The binder covers a patch of strands and neighbouring loops on a ubiquitin-like domain-containing protein from Glomeraceae. This surface mixes hydrophobic side chains with polar and charged ones, including a short acidic stretch in one loop. The binder is a nanobody, and both chains are numbered sequentially rather than by an antibody scheme. Every structure and outcome here is computed, and none comes from measurement.

Target sequence: MTTTDNSDIISLNLRFRNSQNRNVIFMIEVSKNDLVSVIADRVRAILAPHLPVRPHNFHLQQIYPTSIQRRRMQPENMISDYFPENPDEDMIHIFVYPPLSPE

Starting nanobody, which serves as the first lead: EVQLVESGGGLVQPGGSLRLSCAASGFWFFIVSMSWVRQAPGKGLEWIGRINIFGITDYNPSLKSLVTISRDNSKNTLYLQMNSLRAEDTATYYCATGSGRILSSKRGYWGQGTTVTVSS

Here is the predicted structure of the unmutated complex.
């Protein structure tokens, strides 16, 4: 239980492109020690009303602020493997894939 | 290449209003907070405010009653509305990526600026 150690809790801003060609931006609070797979499952559950029953190749991609680079987050890795420092709250950190409309 | 291009500056009378635009290209505009900063002749940089990825604004308290920041992510454009302009608002106005709260680093992308002159 990590409720007493706020240094492990970070806020991540995510973008999902819905079927109506709109970006849905939302925040989740996670532990740096969470597995990516756990976070992906939470995100899938949050977005479930807007997703196909079996979304093809559902995954998360890390976004870097200084270059428009994306890195697919591997399910077996921890959040700290991608965000070892607290991320800048002034940006989107993760794209949710696949988009449901053209990018 | 990343570009931020401010426009809408010019000569305006005291008490007037002006809307500045910042056209962004070469990056995903919607993924970052945006800010406005100004520099009066012979003065340092002064933070005006910012608008974050959720559309929430935060302003320099000394300017809050005079300015409104907005963004249109579908047009990749940031706006600054200024009202009740005074001579001391004469400055070059810059848009920048990020919150702009730490001016010393200038780590984000900045435009070339647009000049506003408030003169009777």
């Amino acid at each position: 239980m990590t409720t007493t150690d706020n240094s492990d809790i970070i806020s991540l801003n995510l973008r999902f492109r819905n079927s109506q060609n709109r970006n849905v931006i939302f925040m989740i609070e996670v532990s740096k020690n969470d597995l990516v797979s756990v976070i992906a499952d939470r995100v899938r559950a949050i977005l479930a009303p807007h997703l196909p029953v079996r979304p093809h190749n559902f995954h998360l991609q890390q976004i870097y602020p200084t270059s428009i680079q994306r890195r697919r987050m591997q399910p077996e890795n921890m959040i700290s493997d991608y965000f070892p420092e607290n991320p800048d709250e002034d940006m989107i950190h993760i794209f949710v894939y696949p988009p449901l409309s053209p990018e | 290449e990343v570009q931020l291009v401010e426009s809408g500056g010019g000569l305006v009378q005291p008490g007037g209003s002006l809307r500045l635009s910042c056209a962004a290209s070469g990056f995903w505009f919607f993924i970052v907070s945006m800010s406005w900063v100004r520099q009066a002749p012979g003065k340092g940089l002064e933070w005006i405010g910012r608008i974050n990825i959720f559309g929430i604004t935060d302003y320099n308290p000394s300017l809050k009653s005079l300015v409104t920041i907005s963004r249109d992510n579908s047009k990749n454009t940031l706006y600054l509305q200024m009202n009740s302009l005074r001579a001391e608002d004469t400055a070059t106005y810059y848009c920048a990526t990020g919150s702009g709260r730490i001016l010393s680093s200038k780590r984000g992308y900045w435009g070339q600026g647009t000049t506003v002159t408030v003169s009777s």

The first mutant changes binder Ile31 to Tyr and is predicted to bind far more weakly. In CDR1, Ile31 rests against target Ile92 and Phe95 and shares a backbone hydrogen bond with Ile92. The mutant cannot be placed reliably, perhaps because a large ring crowds this close pairing.

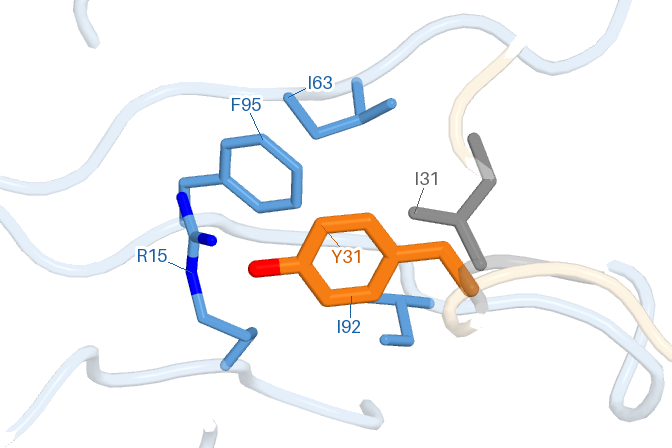
Ile31 to Tyr, overlaid on the earlier pose, with the old side chain gray, the new one orange and target Arg15, Ile63, Ile92 and Phe95 blue. These views use one predicted model apiece and draw its polar contacts as dashes; the description keeps to bonds found in a majority of the models.

Changing Ser33 to Glu is also expected to hurt badly. This CDR1 serine hydrogen-bonds to both the backbone and side chain of target Asp90. No dependable pose emerges with glutamate, which would plausibly bring extra length and a like charge up against the aspartate.

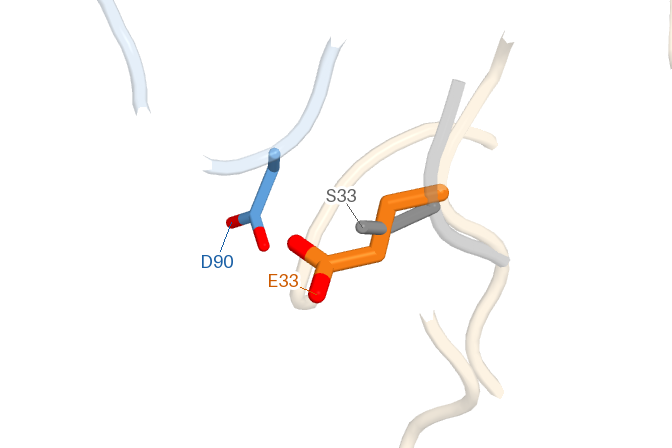
Ser33 to Glu, overlaid on the earlier pose beside target Asp90.

With Phe30 to Leu, the modelled interaction gets much weaker. The CDR1 phenylalanine lies against target Arg15, Asn23, Ile92 and Phe95, while the mutant's position is uncertain. Leucine is still hydrophobic, so the site may need the broad, flat face of a ring.

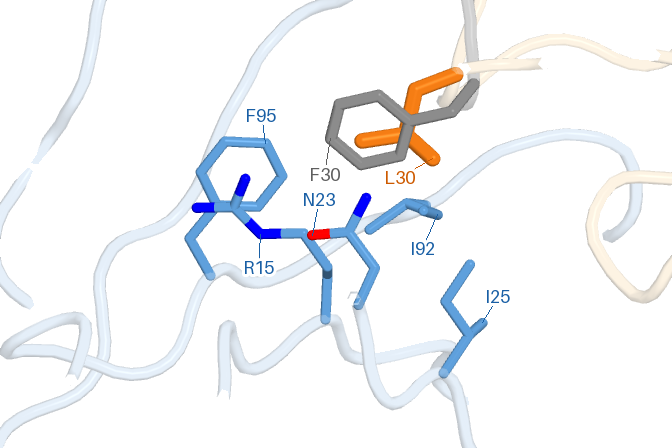
Phe30 to Leu, with target Arg15, Asn23, Ile25, Ile92 and Phe95.

Together, Trp28 to Ile and Ile31 to Leu are predicted to destabilize the complex severely. Trp28, in CDR1, spans target Ile68, Arg70 and Phe95, and binder Ile31 meets the same Phe95. The mutant has no trustworthy pose. Lost aromatic surface at 28, altered branching at 31, or both could be responsible.

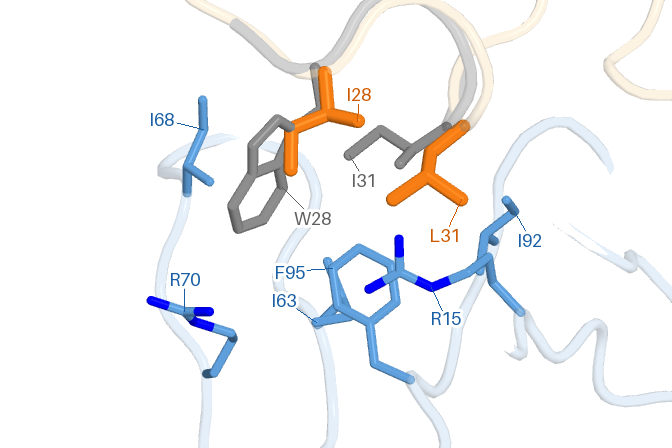
Trp28 to Ile and Ile31 to Leu, overlaid on the earlier pose near target Ile68, Arg70, Ile92 and Phe95.

The Val32 to Tyr mutant is predicted to bind far more tightly. The CDR1 valine only grazes target Asp90 and Met91, whereas tyrosine reaches target Pro65, leans on it and hydrogen-bonds to its backbone. The longer side chain appears to put an underused position to work. This mutant becomes the current lead.

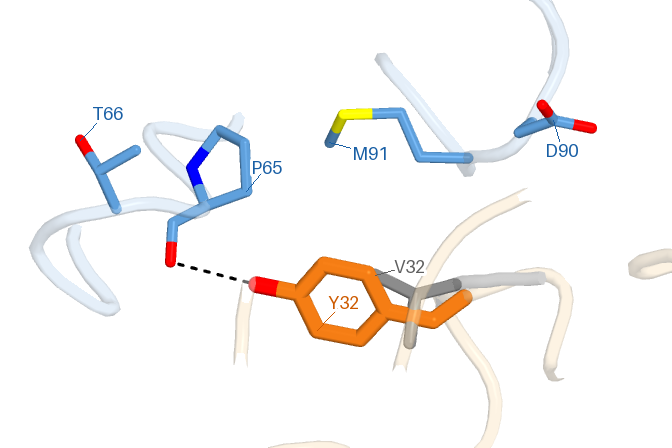
Val32 to Tyr, with target Pro65, Thr66, Asp90 and Met91.

Combining Phe27 to Trp with Phe30 to Trp makes the modelled interaction much weaker than the current lead's. CDR1 position 27 goes from brushing target Ile68 to resting on Ile68 and Phe95, and position 30 keeps its partners, but binder Trp28 loses Phe95. The enlarged rings may compete for one surface, though neither mutation can be blamed alone.

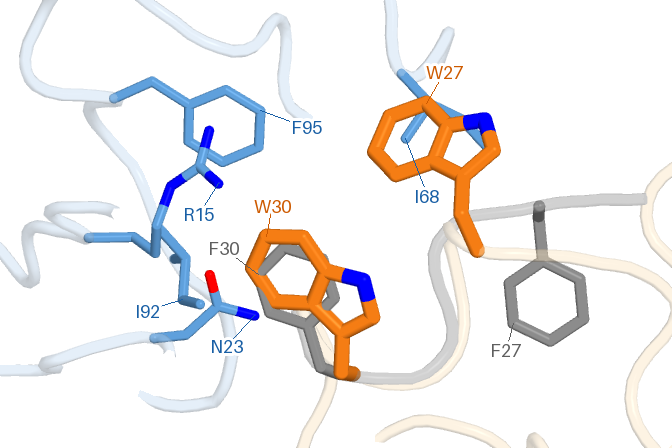
Phe27 to Trp and Phe30 to Trp, with target Arg15, Asn23, Ile68, Ile92 and Phe95.

A mutant carrying Ile53 to Pro and Gly98 to His is predicted to bind far worse. In CDR2, Ile53 nestles among target Asn13, Ile25, Met91 and Ile92, while Gly98 in CDR3 just reaches target Asp90. The mutant's placement is unreliable. Proline could distort CDR2, and histidine may not fit where there was no side chain.

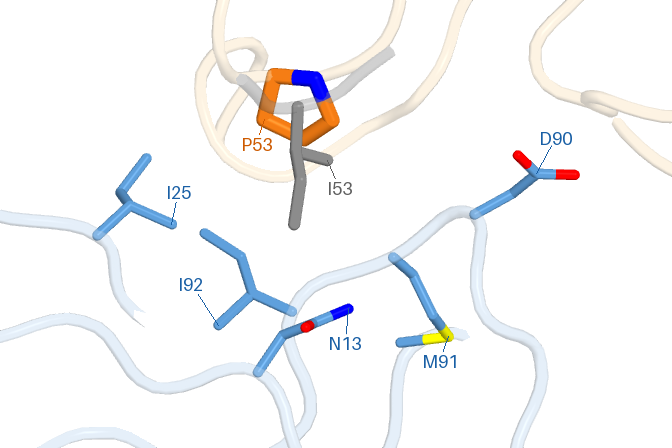
Ile53 to Pro, overlaid on the earlier pose near target Asn13, Ile25, Met91 and Ile92.

Arg50 to Lys leaves predicted binding about the same. Either side chain at this CDR2 position forms a salt bridge with target Asp90, suggesting that either source of positive charge will serve. The current lead keeps arginine.

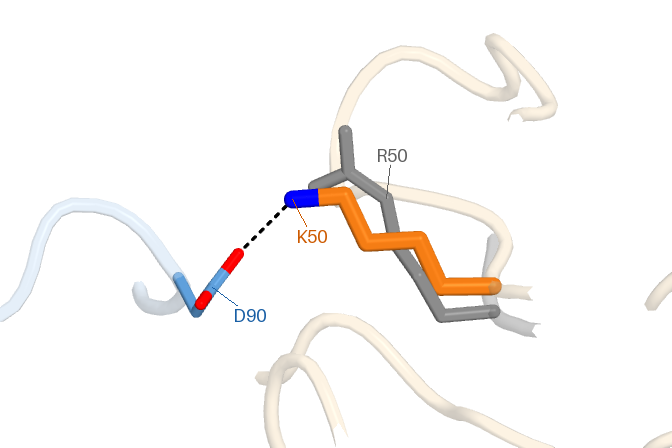
Arg50 to Lys, beside target Asp90.

Mutating Phe30 to Tyr is expected to hurt greatly. The ring still meets target Arg15 and Ile92 but loses Asn23 and Phe95. The added hydroxyl needs room and a hydrogen-bond partner, and may push the ring out of place. Along with the leucine result, this points to a site sensitive to exact shape.

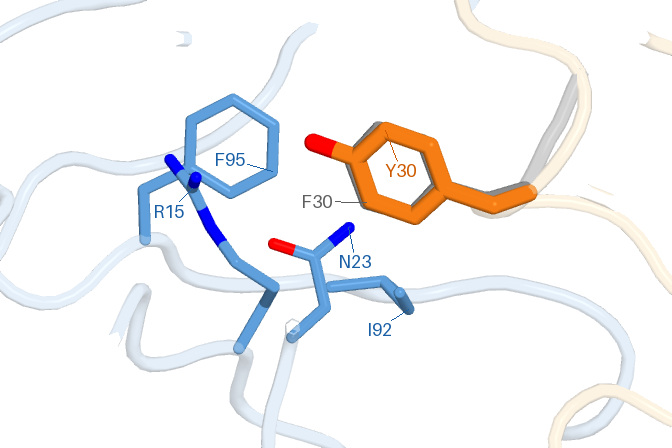
Phe30 to Tyr, with target Arg15, Asn23, Ile92 and Phe95.

Ser33 to Asn is predicted to destabilize the complex sharply. Serine's hydrogen bonds with target Asp90 give way to an uncertain pose. Since neutral asparagine fares poorly just as glutamate does, size is a likelier shared cause than charge.

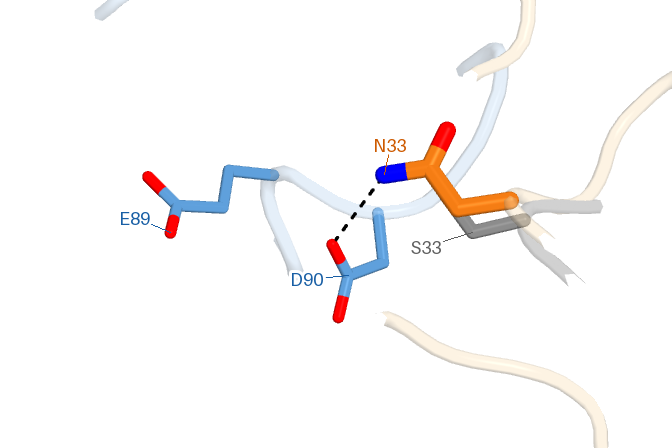
Ser33 to Asn, beside target Glu89 and Asp90.

With Ile102 to Pro, the nanobody is predicted to bind better. Neither residue at this CDR3 position keeps a consistent contact with the target, so the contacts do not explain the gain. Proline restricts the backbone and might steady the loop. The mutation joins Tyr32 in the current lead.

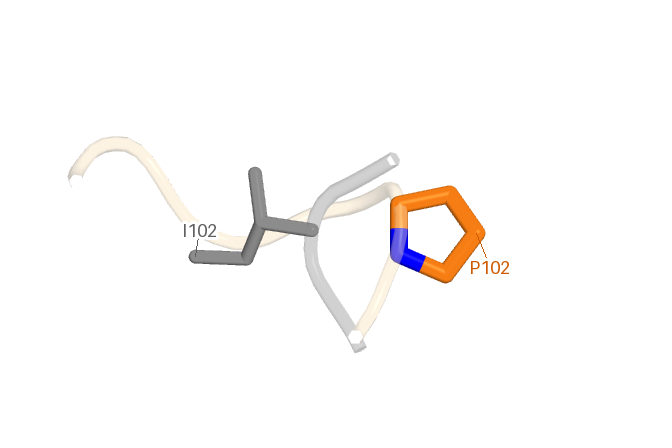
Ile102 to Pro, with no target residue near enough to show.

Pairing Phe54 to Tyr with Gly98 to Asp is predicted to weaken binding greatly. Phe54, in CDR2, sits on target Ile25 and Phe26, and binder Gly98 skims target Asp90. The mutant cannot be positioned with confidence. A hydroxyl near hydrophobic residues and an acid near another acid are both plausible costs, which this mutant cannot separate.

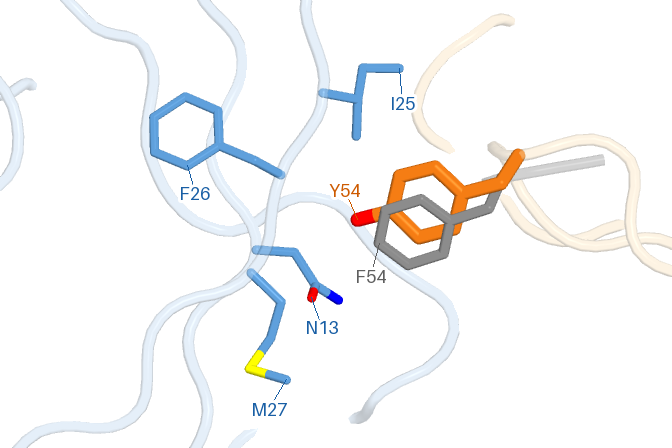
Phe54 to Tyr, overlaid on the earlier pose near target Asn13, Ile25, Phe26 and Met27.

When Tyr32 to Phe comes with Arg50 to Lys, the modelled interaction gets stronger. In the current lead, Tyr32 now rests on target Met91 without its earlier bond to Pro65, so its hydroxyl may be dispensable. Phenylalanine keeps Met91 and adds target Ser67. Lysine preserves arginine's salt bridges, here with target Glu89 and Asp90, while binder Trp28 loses target Arg70. Lysine's earlier neutral result hints that the ring matters more, but Phe32 is not tested alone. Both mutations enter the current lead.

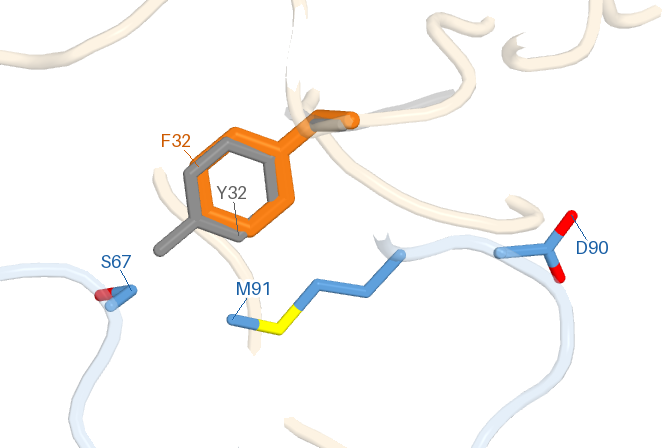
Tyr32 to Phe, with target Ser67, Asp90 and Met91.

The Phe54 to Asn mutant is predicted to bind much more weakly. Where the ring covers target Ile25 and Phe26, the small polar amide hardly reaches Ile25. Binder Trp28 and Ile31 also lose target Ser67, and binder Phe30 loses target Asn23, suggesting that this CDR2 ring helps seat CDR1.

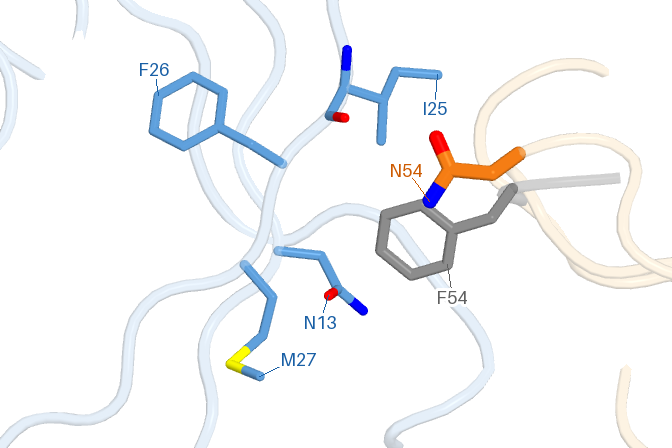
Phe54 to Asn, with target Asn13, Ile25, Phe26 and Met27.

Changing Ser99 to Arg is expected to hurt severely. In the current lead this CDR3 serine has only a glancing contact with target Asp90. Arginine forms salt bridges with target Glu89 and Asp90, but the binder shifts on the target. Accommodating the long side chain may cost more than the new charge pairs return.

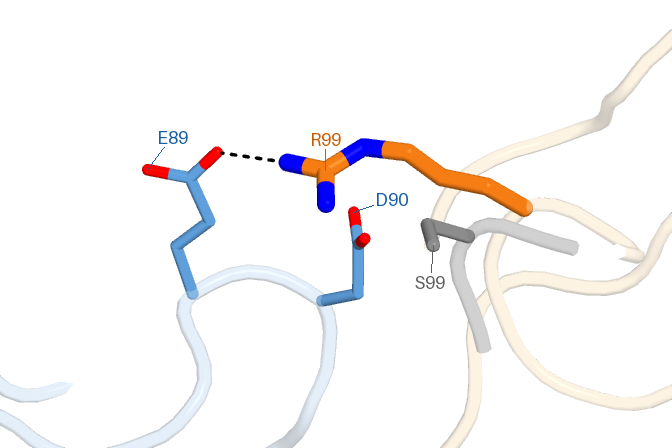
Ser99 to Arg, beside target Glu89 and Asp90.

With Phe54 to Trp, the nanobody is predicted to bind worse. Tryptophan keeps target Ile25 but trades Phe26 for Asn13. Elsewhere, binder Trp28 gains target Gln69, and binder Ser33 gains a hydrogen bond to the backbone of target Asp90. The penalty is milder than with asparagine, consistent with a site that prefers an aromatic ring of phenylalanine's size.

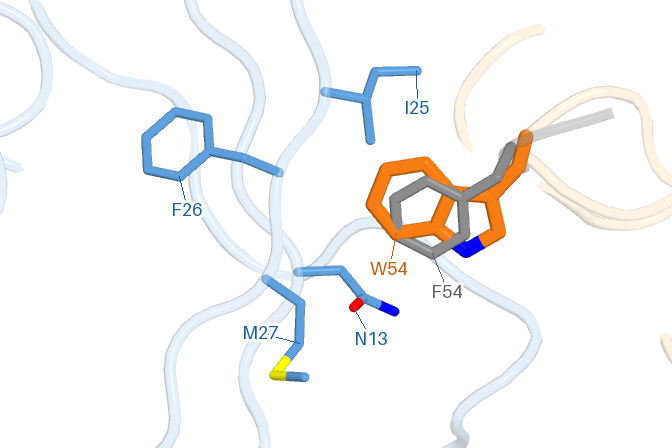
Phe54 to Trp, with target Asn13, Ile25, Phe26 and Met27.

The best design overall carries Val32 to Phe, Arg50 to Lys and Ile102 to Pro, and is predicted to bind far more tightly than the start, with a confidently modelled interface.

Final sequence: EVQLVESGGGLVQPGGSLRLSCAASGFWFFIFSMSWVRQAPGKGLEWIGKINIFGITDYNPSLKSLVTISRDNSKNTLYLQMNSLRAEDTATYYCATGSGRPLSSKRGYWGQGTTVTVSS

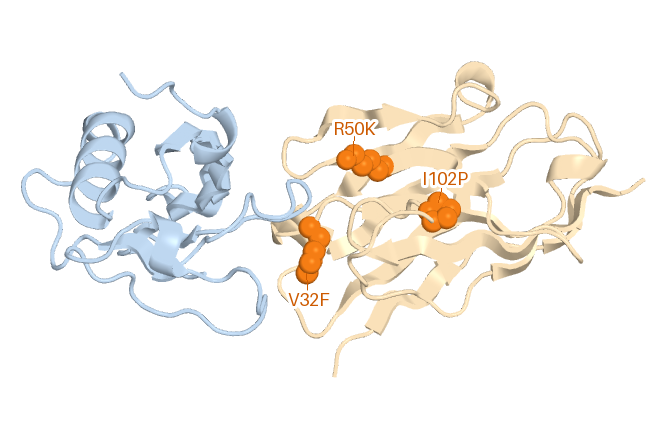
The final complex, with the target pale blue, the binder pale orange and the side chains that differ from the start as orange spheres.

Against this target, the predictions favor a closely fitted hydrophobic CDR1. Binder Trp28, Phe30 and Ile31 gather around target Phe95, with Ile31 also pairing its backbone with target Ile92, and an aromatic ring at binder position 32 reaches target Ser67 and Met91. In CDR2, Ile53 and Phe54 extend the hydrophobic contact across target Ile25 and Phe26. The target's acidic loop is best met by a small hydrogen-bonding serine at binder position 33 and by lysine or arginine at 50. Proline is favored at 102 despite making no steady contact.

The predictions argue against enlarging Ser33, putting tyrosine at 31 or arginine at 99, and replacing Phe30 or Phe54 with the smaller, larger or more polar side chains tried here. They favor adding bulk where it can reach the target without unsettling the existing fit, since extra contacts alone do not ensure tighter predicted binding.